Fitting a nanobody to phytanoyl-CoA dioxygenase

One lysine stood out on the target, phytanoyl-CoA dioxygenase from Rhodobacterales: it sat on a loop and paired with two aspartates of the starting nanobody at once. Every structure and binding change described here was computed, and none was confirmed by measurement.

The target: MSEFHARGWVRFPYDDALVGWAEQALPAARASVTDPAFARWHDCEGTWFVGVDALDNDAQGRVAGSSALGGAAIEMAYRQFGPIDLHKGQVSVIYPGYPKPRQGESESAARYRAKRDAAHVDGLKPNGPARQRRVDEPHAWVLGIPLTEASAGAAPMVVWEGSHKILGAAFRRALKDVPQKDLARTDVTATYQAARREVFDSCPRIELPARPGEAYLLHRHCLHGVAPWADGAQAGPDGRMIAYFRPELPGGVAQWLESP

The starting binder: EVQLVESGGGLVQPGGSLRLSCAASGFTFSKYRMSWVRQAPGKGLEWIGRIFSSGLILYNPSLKSLVTISRDNSKNTLYLQMNSLRAEDTATYYCARDENASYGGDRQPTDYWGQGTTVTVSS

Here is the predicted structure of the unmutated complex.
């Protein structure tokens, strides 16, 4: 069993190929922050640019004349399920003062989100008036690639180690008798909330600060979030900018549930 | 104002084919993920597939052999081709602008949906 499968996450040290890619990606990523087409992604009272699909890369990660995304991190990601065509990457930028409330968020919801590092599993989108969660986006994994320098306290990624085992088992139990055609529309809200409470009680919280040339890869069931911007933490004018890739599994929710 | 208008629905015999269109306006179509969703009478919503701004396409695995999604960014139009239709494919078909809050998990933008177009598969 690899470190990735045991812990639910792994870090990659500095890689020359990856820093070269990050340097080529940075101008395109920076341009996306001011692009009117992505104006909707400014949230948390200006302290977070969410930037979904904002990086103008191709299916192999080429951006602004770069080579395809290469190096140990993407190679390990592709070992999980084989190569998967990449979506346009997320350009996530966080600034001093994060977290401020999101658009339309109640004060109690904002306090909870800040206290708990906005902890989540990706792709569990709440829908409808009852805000029911379902596995809307069955991601293969989450790859984070820093584009800018920032100090360790500048709102780093947070993971709960071992949480992928708790969450994975909970989802498999809840959905074991659901026909495959119904998996993607089945409400998992109660399962998710109960499993998340268990994770907070039993899994270590680990901060993953990282610099350009480094990367981190998260198991699809690993609970993760973003720490508040600590007093005195530093970044340049581009903030803490990360490119994220989380392609969806071609086998859908069934593959998302059953794979290691 | 965002508008999504589905068309191309109607009555079709079992085994037939149908192509649905979704005309989009009021936003930069090429920069958004788009989805097709259907709702059979008395049933819940069923996701059909998603096409990304890159052109990448993902399908509901149970429907993958029956449908093809495409987009024409120069015409701001999303398409759904359906083949070998059966009675169980009778539904209202909707296109949607797929607003995903992947990072942070809890963002809830309002999804924009069309009015739908009805497909009836019957002899």
């Amino acid at each position: 069993m690899s470190e990735f499968h045991a812990r639910g996450w792994v870090r990659f040290p500095y890689d020359d190929a990856l820093v070269g890619w990050a340097e080529q990606a940075l101008p395109a990523a920076r341009a996306s922050v001011t692009d009117p087409a992505f104006a909707r992604w400014h949230d948390c009272e200006g302290t977070w640019f969410v930037g979904v699909d904002a990086l103008d890369n191709d299916a192999q990660g080429r951006v602004a004349g770069s080579s395809a995304l290469g190096g140990a991190a993407i190679e390990m990601a592709y070992r999980q399920f084989g190569p998967i065509d990449l979506h346009k990457g997320q350009v996530s930028v966080i600034y001093p003062g994060y977290p401020k409330p999101r658009q339309g968020e109640s004060e109690s919801a904002a306090r909870y989100r800040a206290k708990r590092d906005a902890a989540h599993v990706d792709g569990l989108k709440p829908n409808g008036p009852a805000r029911q969660r379902r596995v809307d986006e069955p991601h293969a994994w989450v790859l984070g690639i820093p584009l800018t320098e920032a100090s360790a306290g500048a709102a780093p990624m947070v993971v709960w180690e071992g949480s992928h085992k708790i969450l994975g088992a909970a989802f498999r139990r809840a959905l074991k008798d659901v026909p495959q055609k119904d998996l993607a529309r089945t409400d998992v809200t109660a399962t998710y909330q109960a499993a998340r409470r268990e994770v907070f009680d039993s899994c270590p919280r680990i901060e993953l600060p990282a610099r350009p040339g480094e990367a981190y890869l998260l198991h699809r069931h690993c609970l993760h979030g973003v720490a508040p911007w600590a007093d005195g933490a530093q970044a340049g004018p581009d903030g803490r900018m990360i490119a994220y890739f989380r392609p969806e599994l071609p086998g859908g929710v069934a593959q998302w549930l059953e794979s290691p | 104002e965002v508008q999504l208008v589905e068309s191309g629905g109607g009555l079709v015999q079992p085994g037939g084919s149908l192509r649905l269109s979704c005309a989009a306006s009021g936003f930069t179509f090429s920069k958004y993920r788009m989805s097709w969703v259907r709702q059979a009478p008395g049933k819940g919503l069923e996701w059909i597939g998603r096409i990304f701004s890159s052109g990448l396409i993902l399908y509901n695995p149970s429907l993958k052999s029956l449908v093809t999604i495409s987009r024409d960014n120069s015409k701001n139009t999303l398409y759904l081709q359906m083949n070998s239709l059966r009675a169980e494919d009778t539904a209202t078909y909707y296109c949607a602008r797929d607003e995903n809050a992947s990072y942070g998990g809890d963002r809830q933008p309002t999804d924009y949906w069309g009015q739908g177009t009805t497909v009836t598969v019957s002899s």

Numbering runs sequentially along each chain, without an antibody scheme. That lysine was target K125, and its partners were D98 and D111 in CDR3, the last of the binder's three recognition loops.

The first variant carried R33Q in CDR1, where arginine had formed salt bridges with target D53 and E137. With R33Q, the binder was predicted to grip the target worse. It took a different pose, with the glutamine against target Q103, suggesting that the charge pairs had helped orient it.

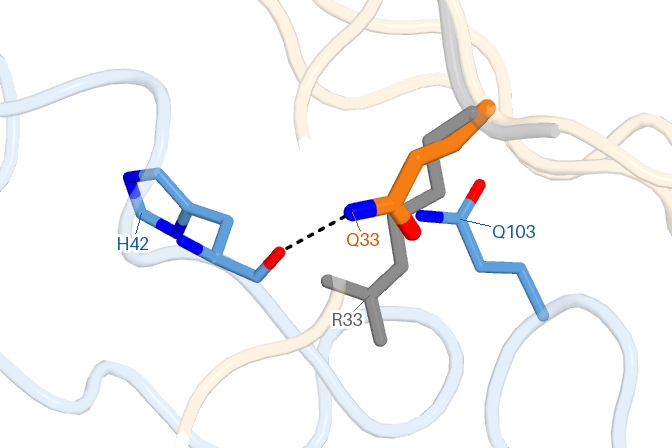
R33Q near target H42 and Q103, with the old binder laid onto the new pose, the old side chain gray, the new one orange and target residues blue. Dashes in these pictures mark polar contacts in a single prediction; the text goes by what most predictions agree on, which may be fewer bonds.

S102D replaced a CDR3 serine that grazed target H120, D122 and their neighbors. Placed in the running best, it left predicted binding about where it was. The aspartate leaned on H120 but approached the acidic D122, so gain and cost may have cancelled.

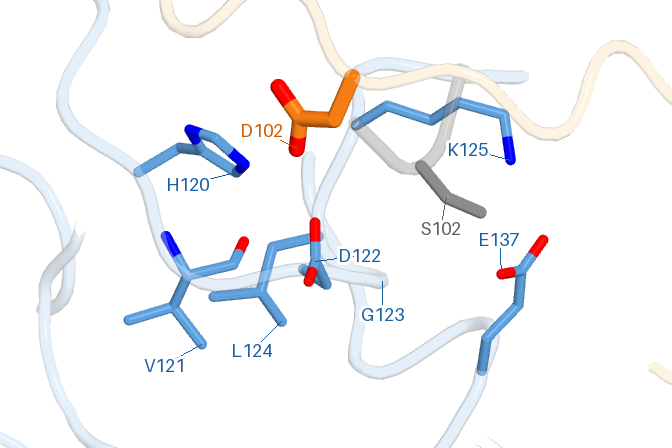
S102D beside target H120, D122 and E137.

L56K changed a CDR2 leucine lying loosely by target D85, L86 and H87. This variant's predicted engagement faded sharply. No reliable pose emerged, and the leucine's faint contacts did not explain so large a loss.

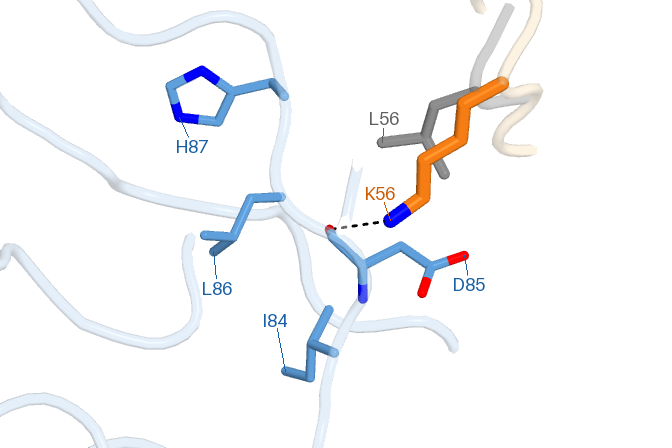
L56K beside target D85, L86 and H87.

N100S shortened a CDR3 residue that rested on target E137 and hydrogen-bonded to it. Predicted binding went up, and the replacement was kept. Serine preserved the hydrogen bond without the packing, perhaps fitting the space more easily.

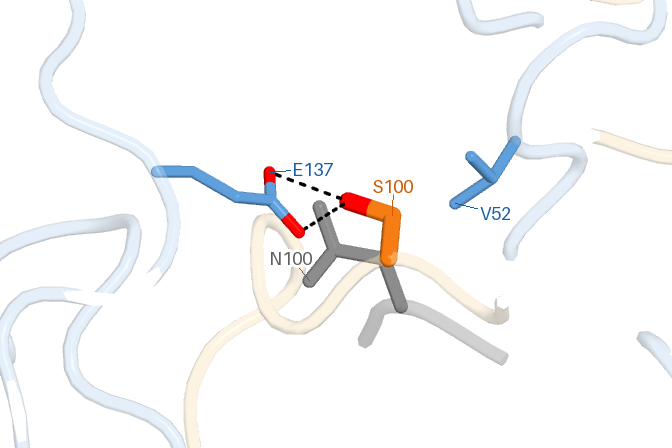
N100S with target V52 and E137.

Next came R50L, S102K, G104T and Q108S. In CDR2, R50 had paired with target D136 and E248; in CDR3, S102 met target R246, while G104 and Q108 made little contact. The complex was predicted to be far less stable, and no dependable pose was found. Losing the salt bridges was one plausible cause, and putting lysine near R246 another.

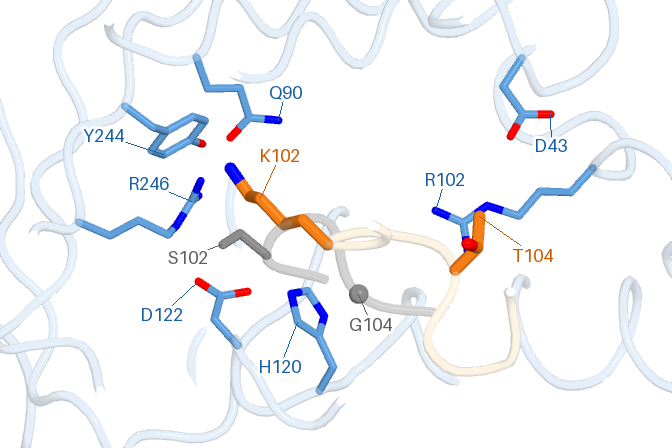
S102K and G104T laid onto the earlier pose, near target H120, D122 and R246.

Y103E replaced a CDR3 tyrosine nestled among target W41, W48, V50, V52 and R102. With it, the binder's modelled grip was worse. Glutamate only skimmed that patch, probably because a charged group was a poor match for tryptophans and valines.

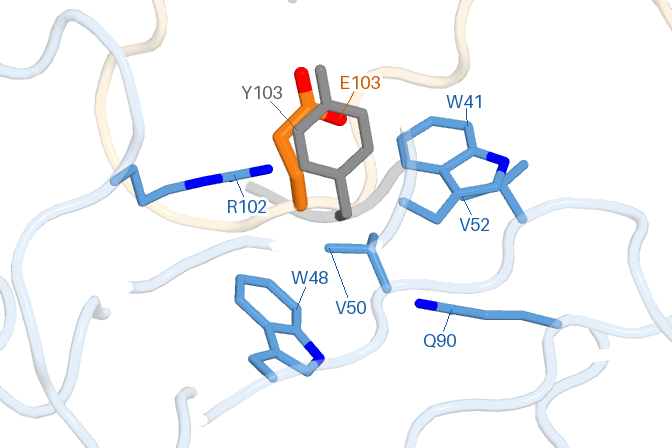
Y103E among target W41, W48, V50 and V52.

S102G and P109V altered CDR3 residues that rested on target R246 and K125, respectively. Together they shifted predicted binding favorably and joined the running best. Neither new residue touched much, but binder Y103 left target W48 and reached H139. The loop may have settled differently, though neither replacement could be credited alone.

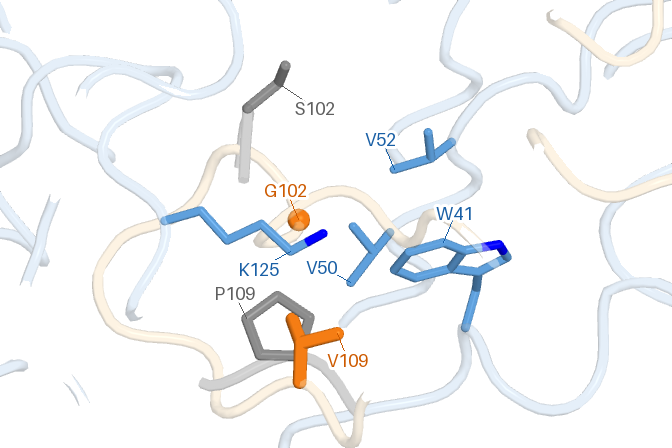
S102G and P109V near target V50, V52 and K125, with the old binder laid onto the new pose.

S100W and Y103W enlarged two side chains. The serine had contacted target V52 and E137, and the tyrosine a patch including target Q90, H139 and R246. Predicted engagement faded. Binder W100 packed against E137 without the hydrogen bond, and W103 lay against target W48 and H120. The pair may have been too bulky for the earlier fit.

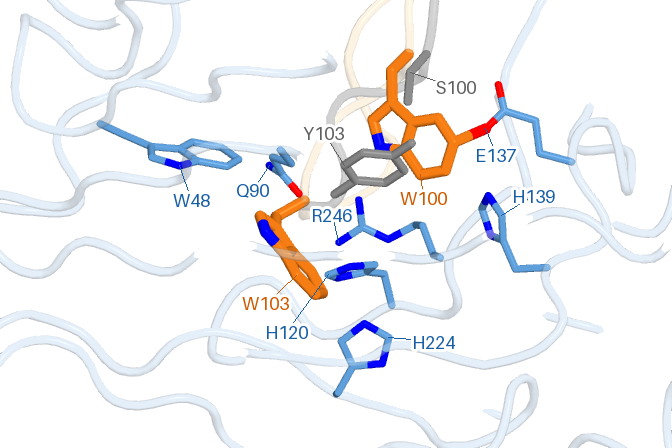
S100W and Y103W with target W48, H120, E137 and R246.

Another variant combined L58F, E99Y, G102D and Y103H. The leucine had touched target E248, the glutamate paired with target R40, the glycine touched little, and the tyrosine lay by target Q90 and H139. Computed binding went down steeply. Phenylalanine kept the E248 contact and histidine met target W48 and V52, but the R40 salt bridge vanished and the aspartate sat near target D122 and E137. Either charge change could have hurt.

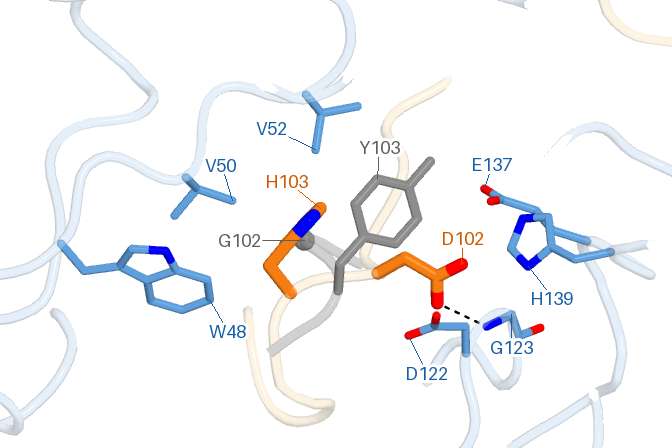
Y103H and G102D near target W48, V52, D122 and E137.

S100E and G105T replaced the serine bonded to target E137 and a glycine that brushed target R102. Once the binder acquired both, the modelled complex was much less stable. The pose shifted and the hydrogen bond disappeared. Repulsion between the new glutamate and E137 seemed likely, although threonine may also have constrained the loop.

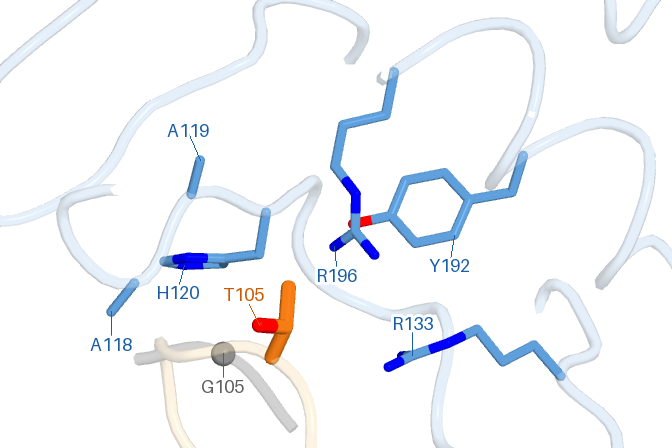
G105T near target H120, R133 and R196.

K31A, E99N, G105Y and Q108Y came together. The lysine had rested on target A37 and F38, the glutamate paired with target R40, and the other two made only glancing contact. With these replacements, the binder was predicted to grip worse. Binder Y105 spread across target W41, W48 and V50 and hydrogen-bonded to D43, yet the R40 salt bridge and some packing elsewhere were lost. The new contacts apparently did not repay the losses.

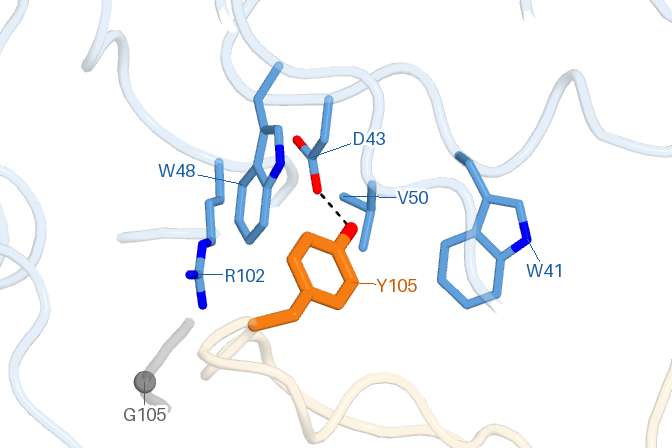
G105Y by target W41, D43 and W48, with the old binder laid onto the new pose.

L58H, A101P, Y103I and Q108E changed residues that met target E248, K125, the patch around Q90 and, faintly, R131, respectively. The set shifted predicted binding favorably and became the running best. Histidine and proline kept their predecessors' partners. Isoleucine tucked against target V142, M157, H224 and Y244, with a backbone hydrogen bond to Q90. Binder E108 formed a salt bridge with R131, and binder D106 gained one with target R196. Nonpolar packing and charge pairing may both have helped.

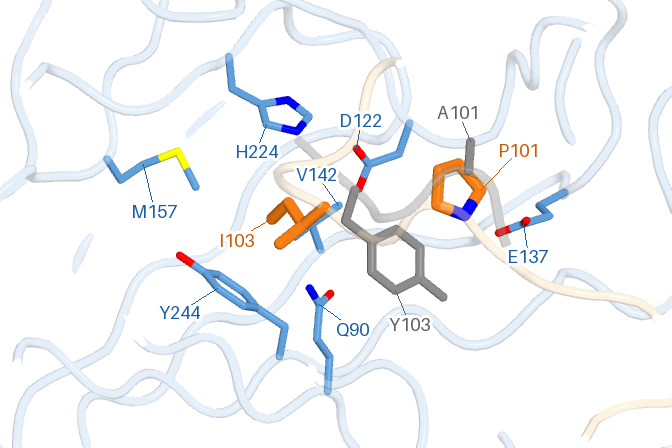
Y103I and A101P with target Q90, V142, M157, H224 and Y244.

Y32R and G102D replaced a CDR1 tyrosine hydrogen-bonded to target R40 and the glycine near target H120 and D122. Predicted engagement faded badly. The new arginine faced R40's like charge, and binder I103 lost its hold on target Q90 and H224. Aspartate at 102 had been tolerated earlier, which cast suspicion on the arginine, but the loop had changed since then.

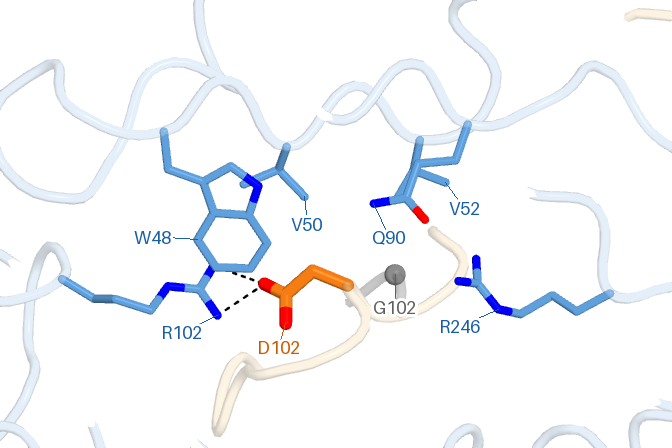
G102D near target V52, Q90 and R246.

I103E and E108Q changed the isoleucine in the target's M157 pocket and the glutamate paired with target R131. Predicted binding went far down. Binder E103 left the pocket for target H120, while Q108 held R131 by a hydrogen bond alone. Charge probably suited that largely nonpolar pocket poorly, and the lost salt bridge may have added to the cost.

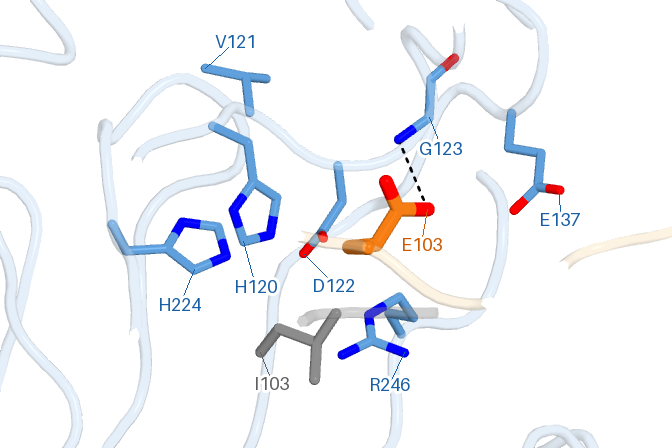
I103E near target H120, D122 and H224.

K31D, E99L, E108M and D111N replaced the lysine on target A37 and F38 and three acids paired with target R40, R131 and K125. The complex was expected to be far less stable. The pose moved and all four new residues made only slight contact, suggesting that the salt bridges had collectively anchored the binder.

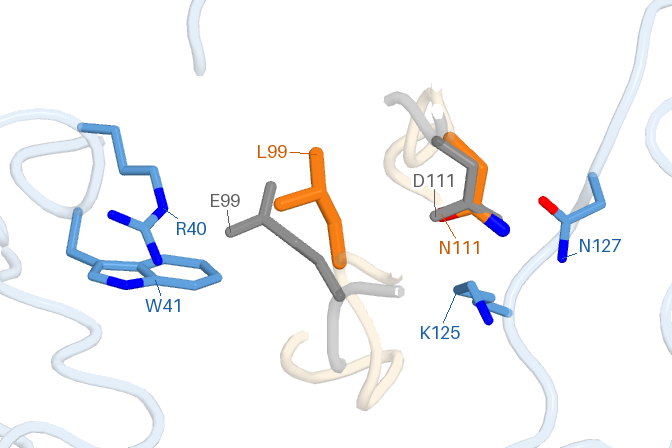
E99L and D111N with target R40, W41 and K125.

T28Y, K31N, I103L and D111I changed two CDR1 residues by target A37, the pocket isoleucine and an aspartate paired with target K125. With them, the binder's predicted grip was about the same, and the running best stood. Leucine kept most of the pocket contacts, tyrosine met target P36 and A37, and asparagine touched target F38. Binder I111 found no lasting partner, so the old salt bridge was perhaps dispensable or offset by gains elsewhere.

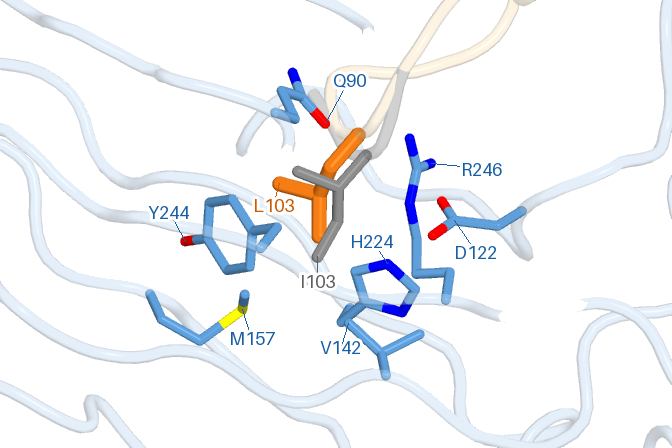
I103L among target V142, M157, H224 and Y244.

The best design overall carried L58H, N100S, A101P, S102G, Y103I, Q108E and P109V, and was predicted to bind far better than the start.

Its sequence: EVQLVESGGGLVQPGGSLRLSCAASGFTFSKYRMSWVRQAPGKGLEWIGRIFSSGLIHYNPSLKSLVTISRDNSKNTLYLQMNSLRAEDTATYYCARDESPGIGGDREVTDYWGQGTTVTVSS

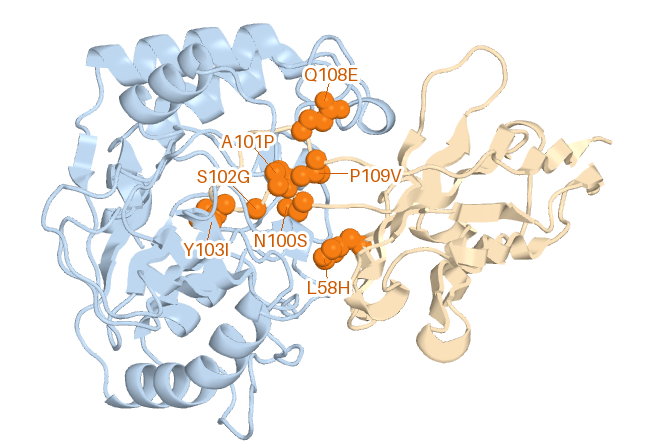
The final complex, with the target pale blue, the binder pale orange and side chains that differ from the start as orange spheres.

For this target, the predictions favored an aliphatic side chain at binder position 103, isoleucine or probably leucine, against target M157, H224 and Y244. Nearby, they favored a small hydrogen-bonding serine at 100 facing target E137, and glycine at 102 together with valine at 109.

They also favored complementary charges: binder E99, D106 and E108 facing target R40, R133 and R131, with binder R33 and R50 facing target D53, D136 and E248. Binder Y32 and L56 were best left in place. The predictions argued against glutamate at 103, lysine at 56 and glutamine at 33. Less certainly, because those replacements came in groups, they discouraged bulk or negative charge at 100, a positive charge beside target R40, and removing several salt bridges at once.